# Editing a nanobody against a Bacillales helix-turn-helix protein

The target was a helix-turn-helix domain protein from Bacillales.

Target sequence: MNYSKLRGLRVSRKISLQEMADAIGLKTAGGYLRIETGENKLDAKHLPVIAKMFDIDLNDLTREIFFEDKVEQCSNKSYHSA

Starting nanobody, numbered sequentially along its chain: QVQLQESGGGLVQAGGSLRLSCAASAASSSLQLMGWYRQAPGKERAAAAAASIGGKLYAADSVKGRFTISRDNAKNTVYLQMNSLKPEDTAVYYCAAVRLSGTITMYWGQGTQVTVSS

In silico complex, binder last:
Amino acid sequence: MNYSKLRGLRVSRKISLQEMADAIGLKTAGGYLRIETGENKLDAKHLPVIAKMFDIDLNDLTREIFFEDKVEQCSNKSYHSA
Amino acid sequence: QVQLQESGGGLVQAGGSLRLSCAASAASSSLQLMGWYRQAPGKERAAAAAASIGGKLYAADSVKGRFTISRDNAKNTVYLQMNSLKPEDTAVYYCAAVRLSGTITMYWGQGTQVTVSS
């Protein structure tokens, strides 16, 4: 699953992590952040709310997250040097 | 829990056509997306095309206009019609499906080889 797309959709719309957490009933921004990073599983019940927050169709959100349309590259993605 | 069975791969000359099929063992009504990924030699697996349960169709730019995806919900099956094939379309094609019921689950087929010779 491509959770990085979820982050891109949120950031481009200037929505904070806490706003997303509030919308789906999580207590903290960190709880939502772990969904975006893939550390926590995304519950399907949250997808309609997330689509509404992003003002996009649920089918399009699902495609954006789960079926990436870019040609695959052999290079590593960017790493955060710790 | 859900099994995906691909068929229709093979060897074809450039400019030719192939049709891939993928049947799901469970009712496709629980599968929000069904579609195809491909993995070319030396590349990461990439999405080629997808069809939502609601009838929305998606195709990657690299295959747009040449590949047509269709989905028969009554047969729990997705099809990929591949026309005007090029050697760069050579890859293992994997059927994939996304279930949106509780935890989100992605299912994969075993893959079918498509080889396009010049």

All structures and changes in binding were predicted by computation rather than measured.

## 1. Positions 96 and 104

The first candidate changed the nanobody's alanine 96 to tyrosine and isoleucine 104 to arginine. It scored below the baseline, here the starting design. In the CDR3 loop, Ala96 had rested against target Phe67, and Ile104 against a largely nonpolar patch including Leu42, Ala44, Leu47 and Phe66. No reliable complex emerged, so crowding by tyrosine and burial of arginine's charge remained only possible explanations.

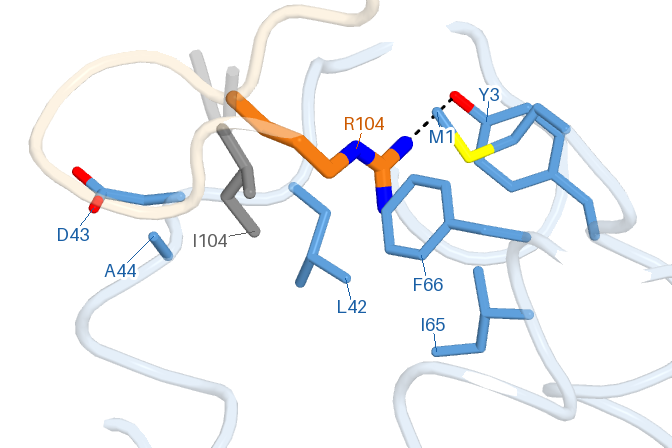
Isoleucine 104 to arginine, with the old side chain gray, the new one orange and target residues including Leu42, Ala44 and Phe66 blue. Here and below, any dashes link polar atoms that lie close in one sampled model; some don't hold up in repeat predictions, and the text doesn't count them.

## 2. Positions 35 and 104

With glycine 35 to asparagine and isoleucine 104 to lysine, predicted binding was weaker. Gly35 in CDR1 had only grazed target Phe67, and the new contacts were uncertain. A second loss with a charge at 104 suggested that the patch preferred hydrocarbon, though neither candidate isolated that edit.

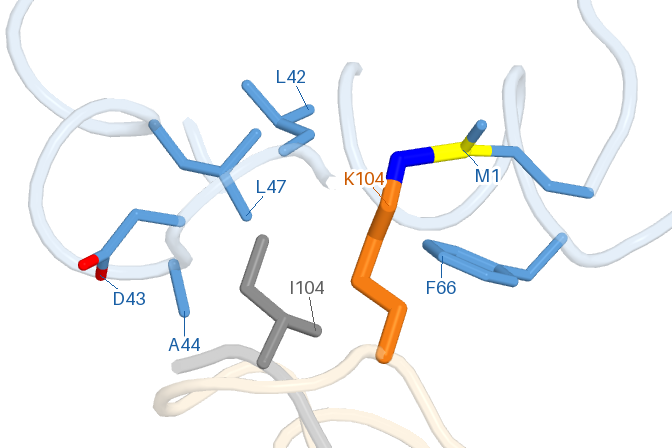
Isoleucine 104 to lysine, with target Leu42, Ala44, Leu47 and Phe66.

## 3. Positions 54 and 102

Changing glycine 54 to threonine and glycine 102 to tyrosine was predicted to improve binding. In CDR2, Thr54 hydrogen-bonded to target Asn59, where glycine had lacked a steady partner. In CDR3, Tyr102 gave up glycine's backbone hydrogen bond to target Ala44 and merely brushed Asp43 and Ala44.

The nanobody also shifted. Its framework Tyr37 moved a hydrogen bond from the backbone of target Phe66 to that of Glu68 and gained contact with Val71, while its Lys56 lost a salt bridge to target Asp57. The bond from Thr54 plausibly helped, but the credit could not be divided. Both edits entered the baseline.

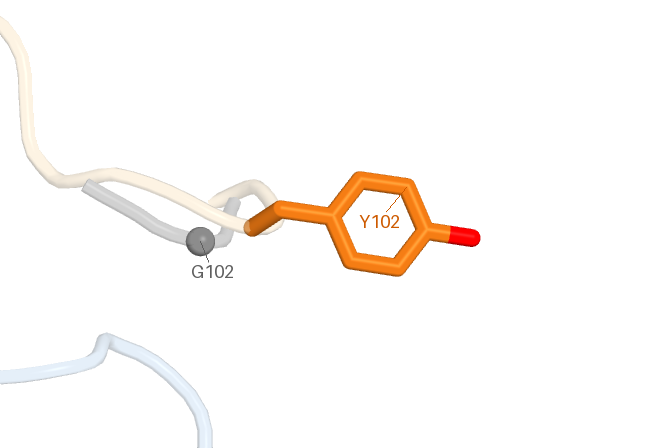
Glycine 102 to tyrosine, with the old binder laid onto the new pose and no target residue near enough to draw.

## 4. Position 100

Leucine 100 to alanine had a strongly negative predicted effect. Leu100 had reached from CDR3 to target Leu47, and the candidate could not be placed with confidence. A lone methyl group was probably too short to preserve that hydrophobic contact.

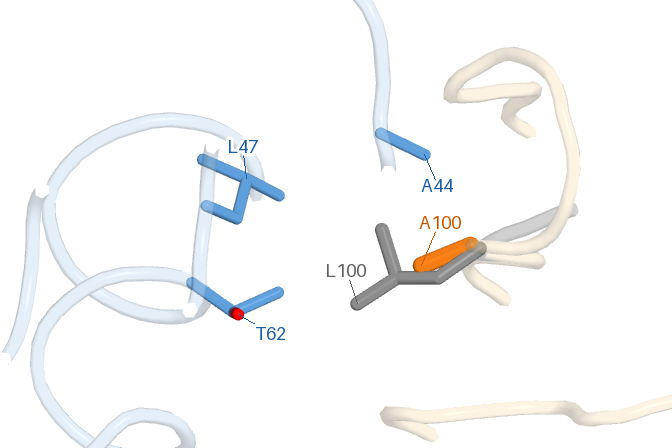
Leucine 100 to alanine, overlaid on the baseline pose, with target Ala44, Leu47 and Thr62.

## 5. Position 100

The edit of leucine 100 to valine scored far below the baseline and gave no dependable structure. Valine is hydrophobic but one carbon shorter than leucine and branches nearer the backbone. Together with alanine, it suggested that contact with target Leu47 required reach as well as nonpolar character.

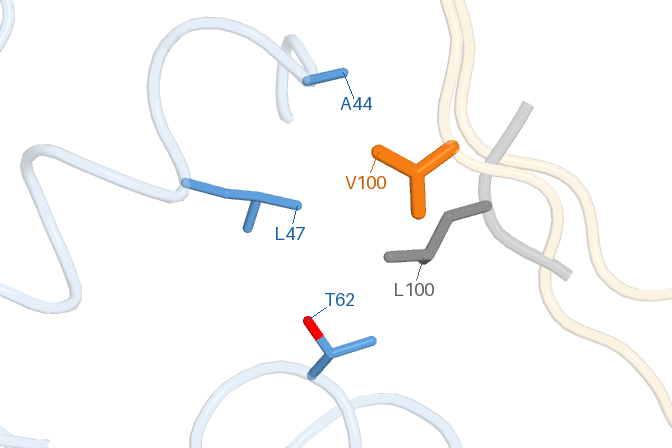
Leucine 100 to valine, with target Ala44, Leu47 and Thr62.

## 6. Position 33

The candidate carrying leucine 33 to isoleucine was superior by the score. Both versions of this CDR1 residue lay against target Thr62, Arg63 and Phe67. Elsewhere, binder Leu100 gained contact with target Thr62, while target Asn59 lost a hydrogen bond from binder Ser52 and packing from Tyr58. Isoleucine's branching may have fitted better, but the contacts did not clearly explain the gain. Ile33 joined the baseline.

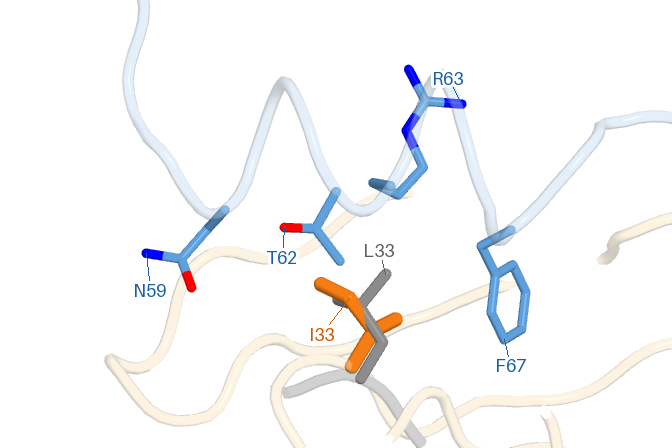
Leucine 33 to isoleucine, with target Asn59, Thr62, Arg63 and Phe67.

## 7. Position 52

Serine 52 to aspartate was predicted to impair binding severely. Ser52 in CDR2 had sat against target Asn59, close to the acidic Asp57 and Asp60. Repulsion of the added negative charge was a reasonable inference, though there was no trustworthy complex to confirm it.

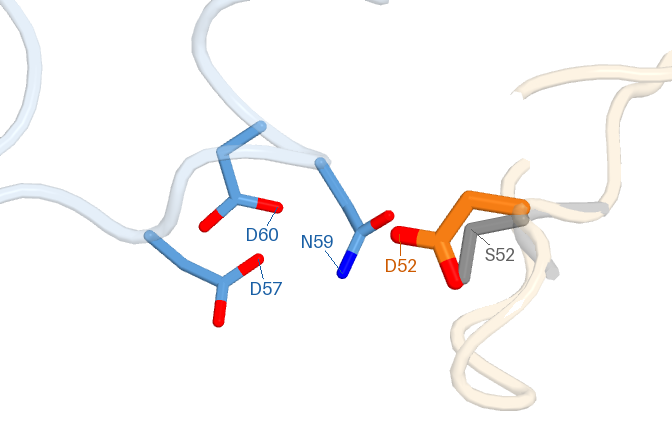
Serine 52 to aspartate, overlaid on the baseline pose, with target Asp57, Asn59 and Asp60.

## 8. Positions 54 and 102

Predicted binding was much weaker after threonine 54 to aspartate and tyrosine 102 to glycine. Binder Asp54 kept the hydrogen bond to target Asn59 but brought its charge near target Asp57, suggesting repulsion. Binder Gly102 recovered its backbone bond to target Ala44, and Lys56 its salt bridge to Asp57. However, the framework lost contacts with target Glu68, Asp69 and Lys70. Either edit could have contributed.

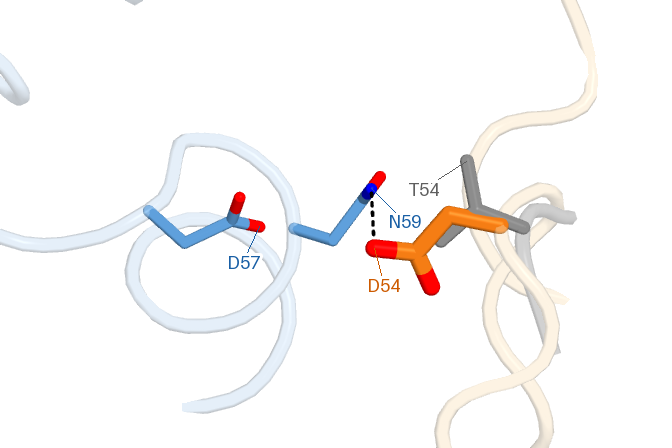
Threonine 54 to aspartate, with target Asp57 and Asn59.

## 9. Positions 104 and 106

Pairing isoleucine 104 to leucine with methionine 106 to isoleucine gave a candidate far inferior by the score. In CDR3, Ile104 had fitted against target Leu42, Ala44, Leu47 and Phe66, and Met106 against Phe67. The new arrangement was unresolved. Since both edits preserved hydrophobicity, shape seemed to matter at one or both sites.

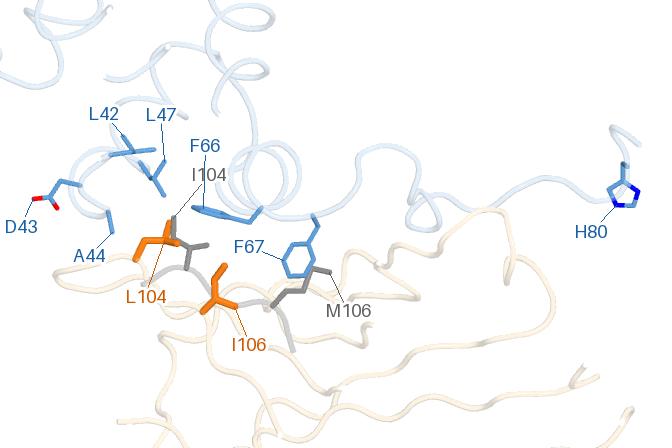
Isoleucine 104 to leucine and methionine 106 to isoleucine, with target Leu42, Leu47, Phe66 and Phe67.

## 10. Position 54

On its own, threonine 54 to aspartate scored far below the baseline. Thr54 had offered target Asn59 a neutral hydrogen-bonding partner, whereas aspartate's contacts could not be established here. This edit was thus enough for a large loss without any change at 102, consistent with the repulsion from target Asp57 inferred for candidate 8.

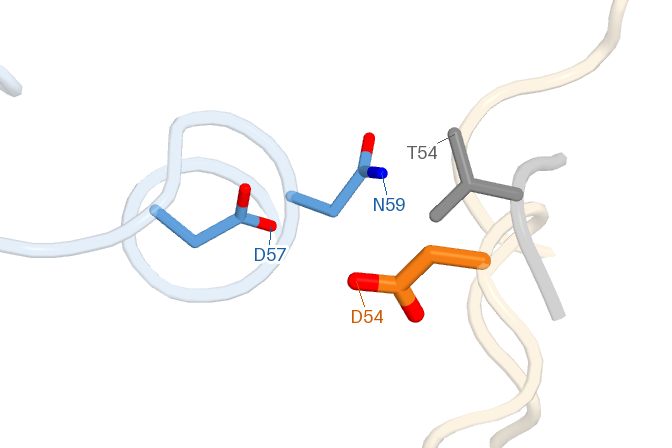
Threonine 54 to aspartate, shown beside target Asp57 and Asn59.

## 11. Positions 58 and 96

The predicted effect of tyrosine 58 to valine with alanine 96 to glutamine was sharply negative. Tyr58 in CDR2 had hydrogen-bonded to the backbone of target Asn59 and Asp60 and to the Asp60 side chain, while leaning on Arg63. Valine lacks both the hydroxyl and the ring, and glutamine may have crowded target Phe67 where Ala96 had fitted. Neither explanation was isolated, and the binding geometry was uncertain.

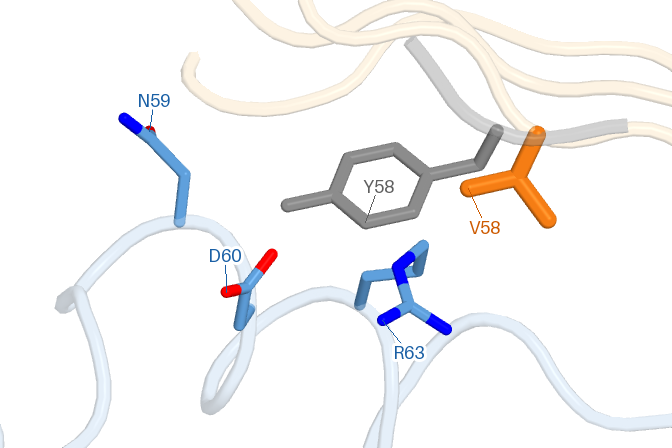
Tyrosine 58 to valine, with target Asn59, Asp60 and Arg63.

## 12. Positions 32 and 33

Glutamine 32 to arginine and isoleucine 33 to threonine, both in CDR1, made predicted binding much weaker. Arg32 still touched target Thr62 but lost glutamine's hydrogen bond to Asn59. The smaller, more polar Thr33 retained target Phe67 but lost Thr62 and Arg63. The nanobody shifted, shedding framework contacts with target Glu68, Asp69 and Lys70. Lost bonding and thinner packing could both have mattered.

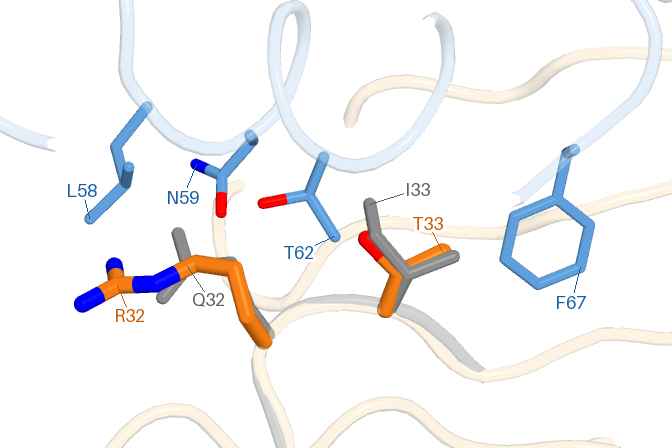
Glutamine 32 to arginine and isoleucine 33 to threonine, with the old binder laid onto the new pose beside target Asn59, Thr62 and Phe67.

## 13. Positions 32 and 33

Combining glutamine 32 to threonine with isoleucine 33 to leucine was predicted to impair binding greatly, and no credible complex formed. Leu33 had packed against target Thr62, Arg63 and Phe67 in candidate 3, which differed from this one only at 32. That comparison implicated Thr32, perhaps too short to reproduce glutamine's hydrogen bond to target Asn59.

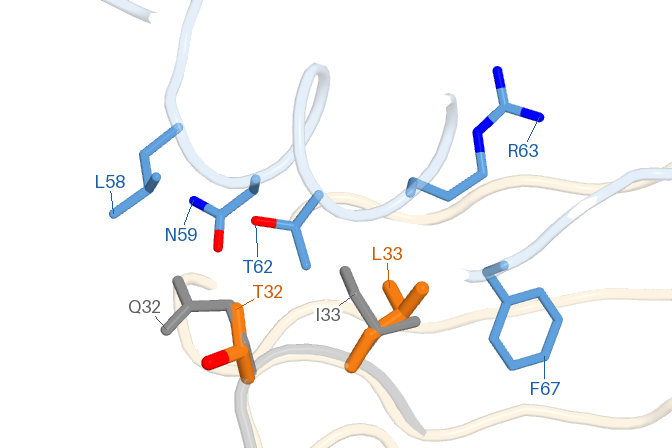
Glutamine 32 to threonine and isoleucine 33 to leucine, overlaid on the baseline pose, with target Asn59, Thr62, Arg63 and Phe67.

## 14. Positions 102 and 104

With tyrosine 102 to phenylalanine and isoleucine 104 to leucine, the candidate was far inferior by the score, and its placement was unreliable. Tyr102 had only skimmed target Asp43 and Ala44, whereas Ile104 had covered the nonpolar patch. Leu104, shared with candidate 9, was the likelier cause, although it was never tested alone.

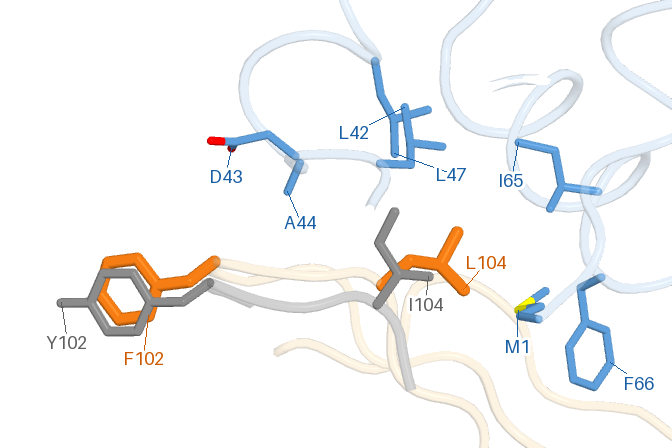
Tyrosine 102 to phenylalanine and isoleucine 104 to leucine, with target Asp43, Ala44, Leu47 and Phe66.

## 15. Positions 35 and 56

Glycine 35 to alanine together with lysine 56 to arginine scored far below the baseline. Gly35 had lightly touched target Phe67, and Lys56 in CDR2 had formed a salt bridge with target Asp60. The new contacts could not be assigned. Charge was conserved, so the added methyl or arginine's broader tip may have fitted poorly.

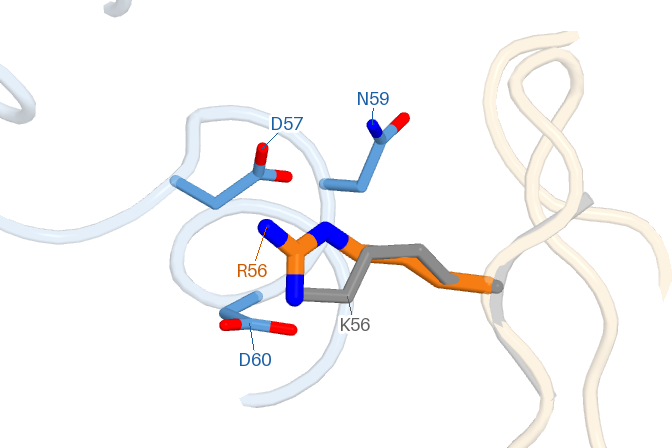
Lysine 56 to arginine, overlaid on the baseline pose, with target Asp57, Asn59 and Asp60.

## 16. Positions 58 and 100

Changing tyrosine 58 to tryptophan and leucine 100 to arginine left predicted binding far weaker, with no well-defined complex. Tryptophan probably could not reproduce tyrosine's hydrogen bonds to target Asn59 and Asp60, while arginine introduced charge where leucine had met target Leu47 and Thr62. Their separate effects were unknown.

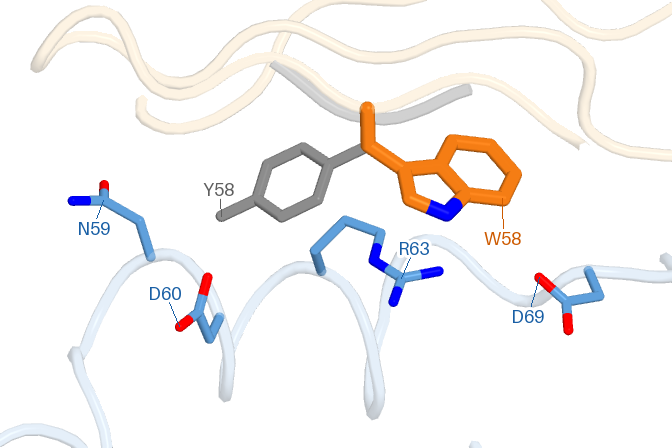
Tyrosine 58 to tryptophan, overlaid on the baseline pose, with target Asn59, Asp60, Arg63 and Asp69.

## What the predictions favored

Candidate 6 was the best design, scoring far above the start with a confidently predicted interface. It carried leucine 33 to isoleucine, glycine 54 to threonine and glycine 102 to tyrosine.

Final sequence: QVQLQESGGGLVQAGGSLRLSCAASAASSSLQIMGWYRQAPGKERAAAAAASITGKLYAADSVKGRFTISRDNAKNTVYLQMNSLKPEDTAVYYCAAVRLSYTITMYWGQGTQVTVSS

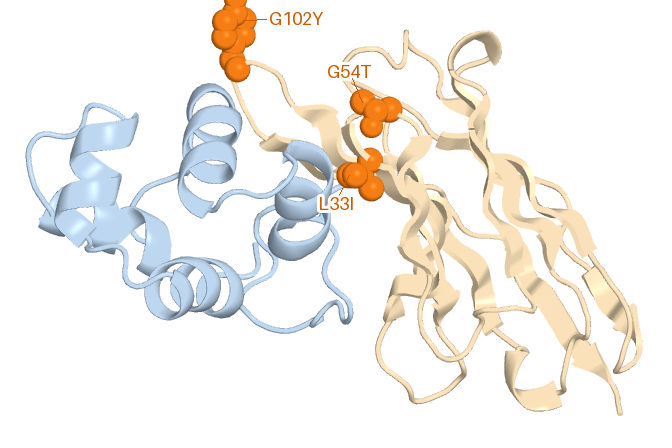
The final complex, with the target pale blue, the binder pale orange and side chains differing from the start as orange spheres.

The predictions favored closely fitted nonpolar side chains over target Leu47, Phe66 and Phe67: isoleucine at binder positions 33 and 104 and leucine at 100, supported by Val98 and Met106. Small residues remained at 35 and 96, while framework Tyr37 and residues 45 to 47 held the target loop from Phe67 to Val71.

Around target Asn59 and Asp60, the favored binder offered neutral polar groups from Gln32, Ser52, Thr54 and Tyr58, plus a positive charge from Lys56. The clearest things to avoid were aspartate at 52 or 54 and a shorter side chain at 100. Paired edits also argued, less directly, against charge at 100 or 104 and against assuming that similar hydrophobic residues were interchangeable.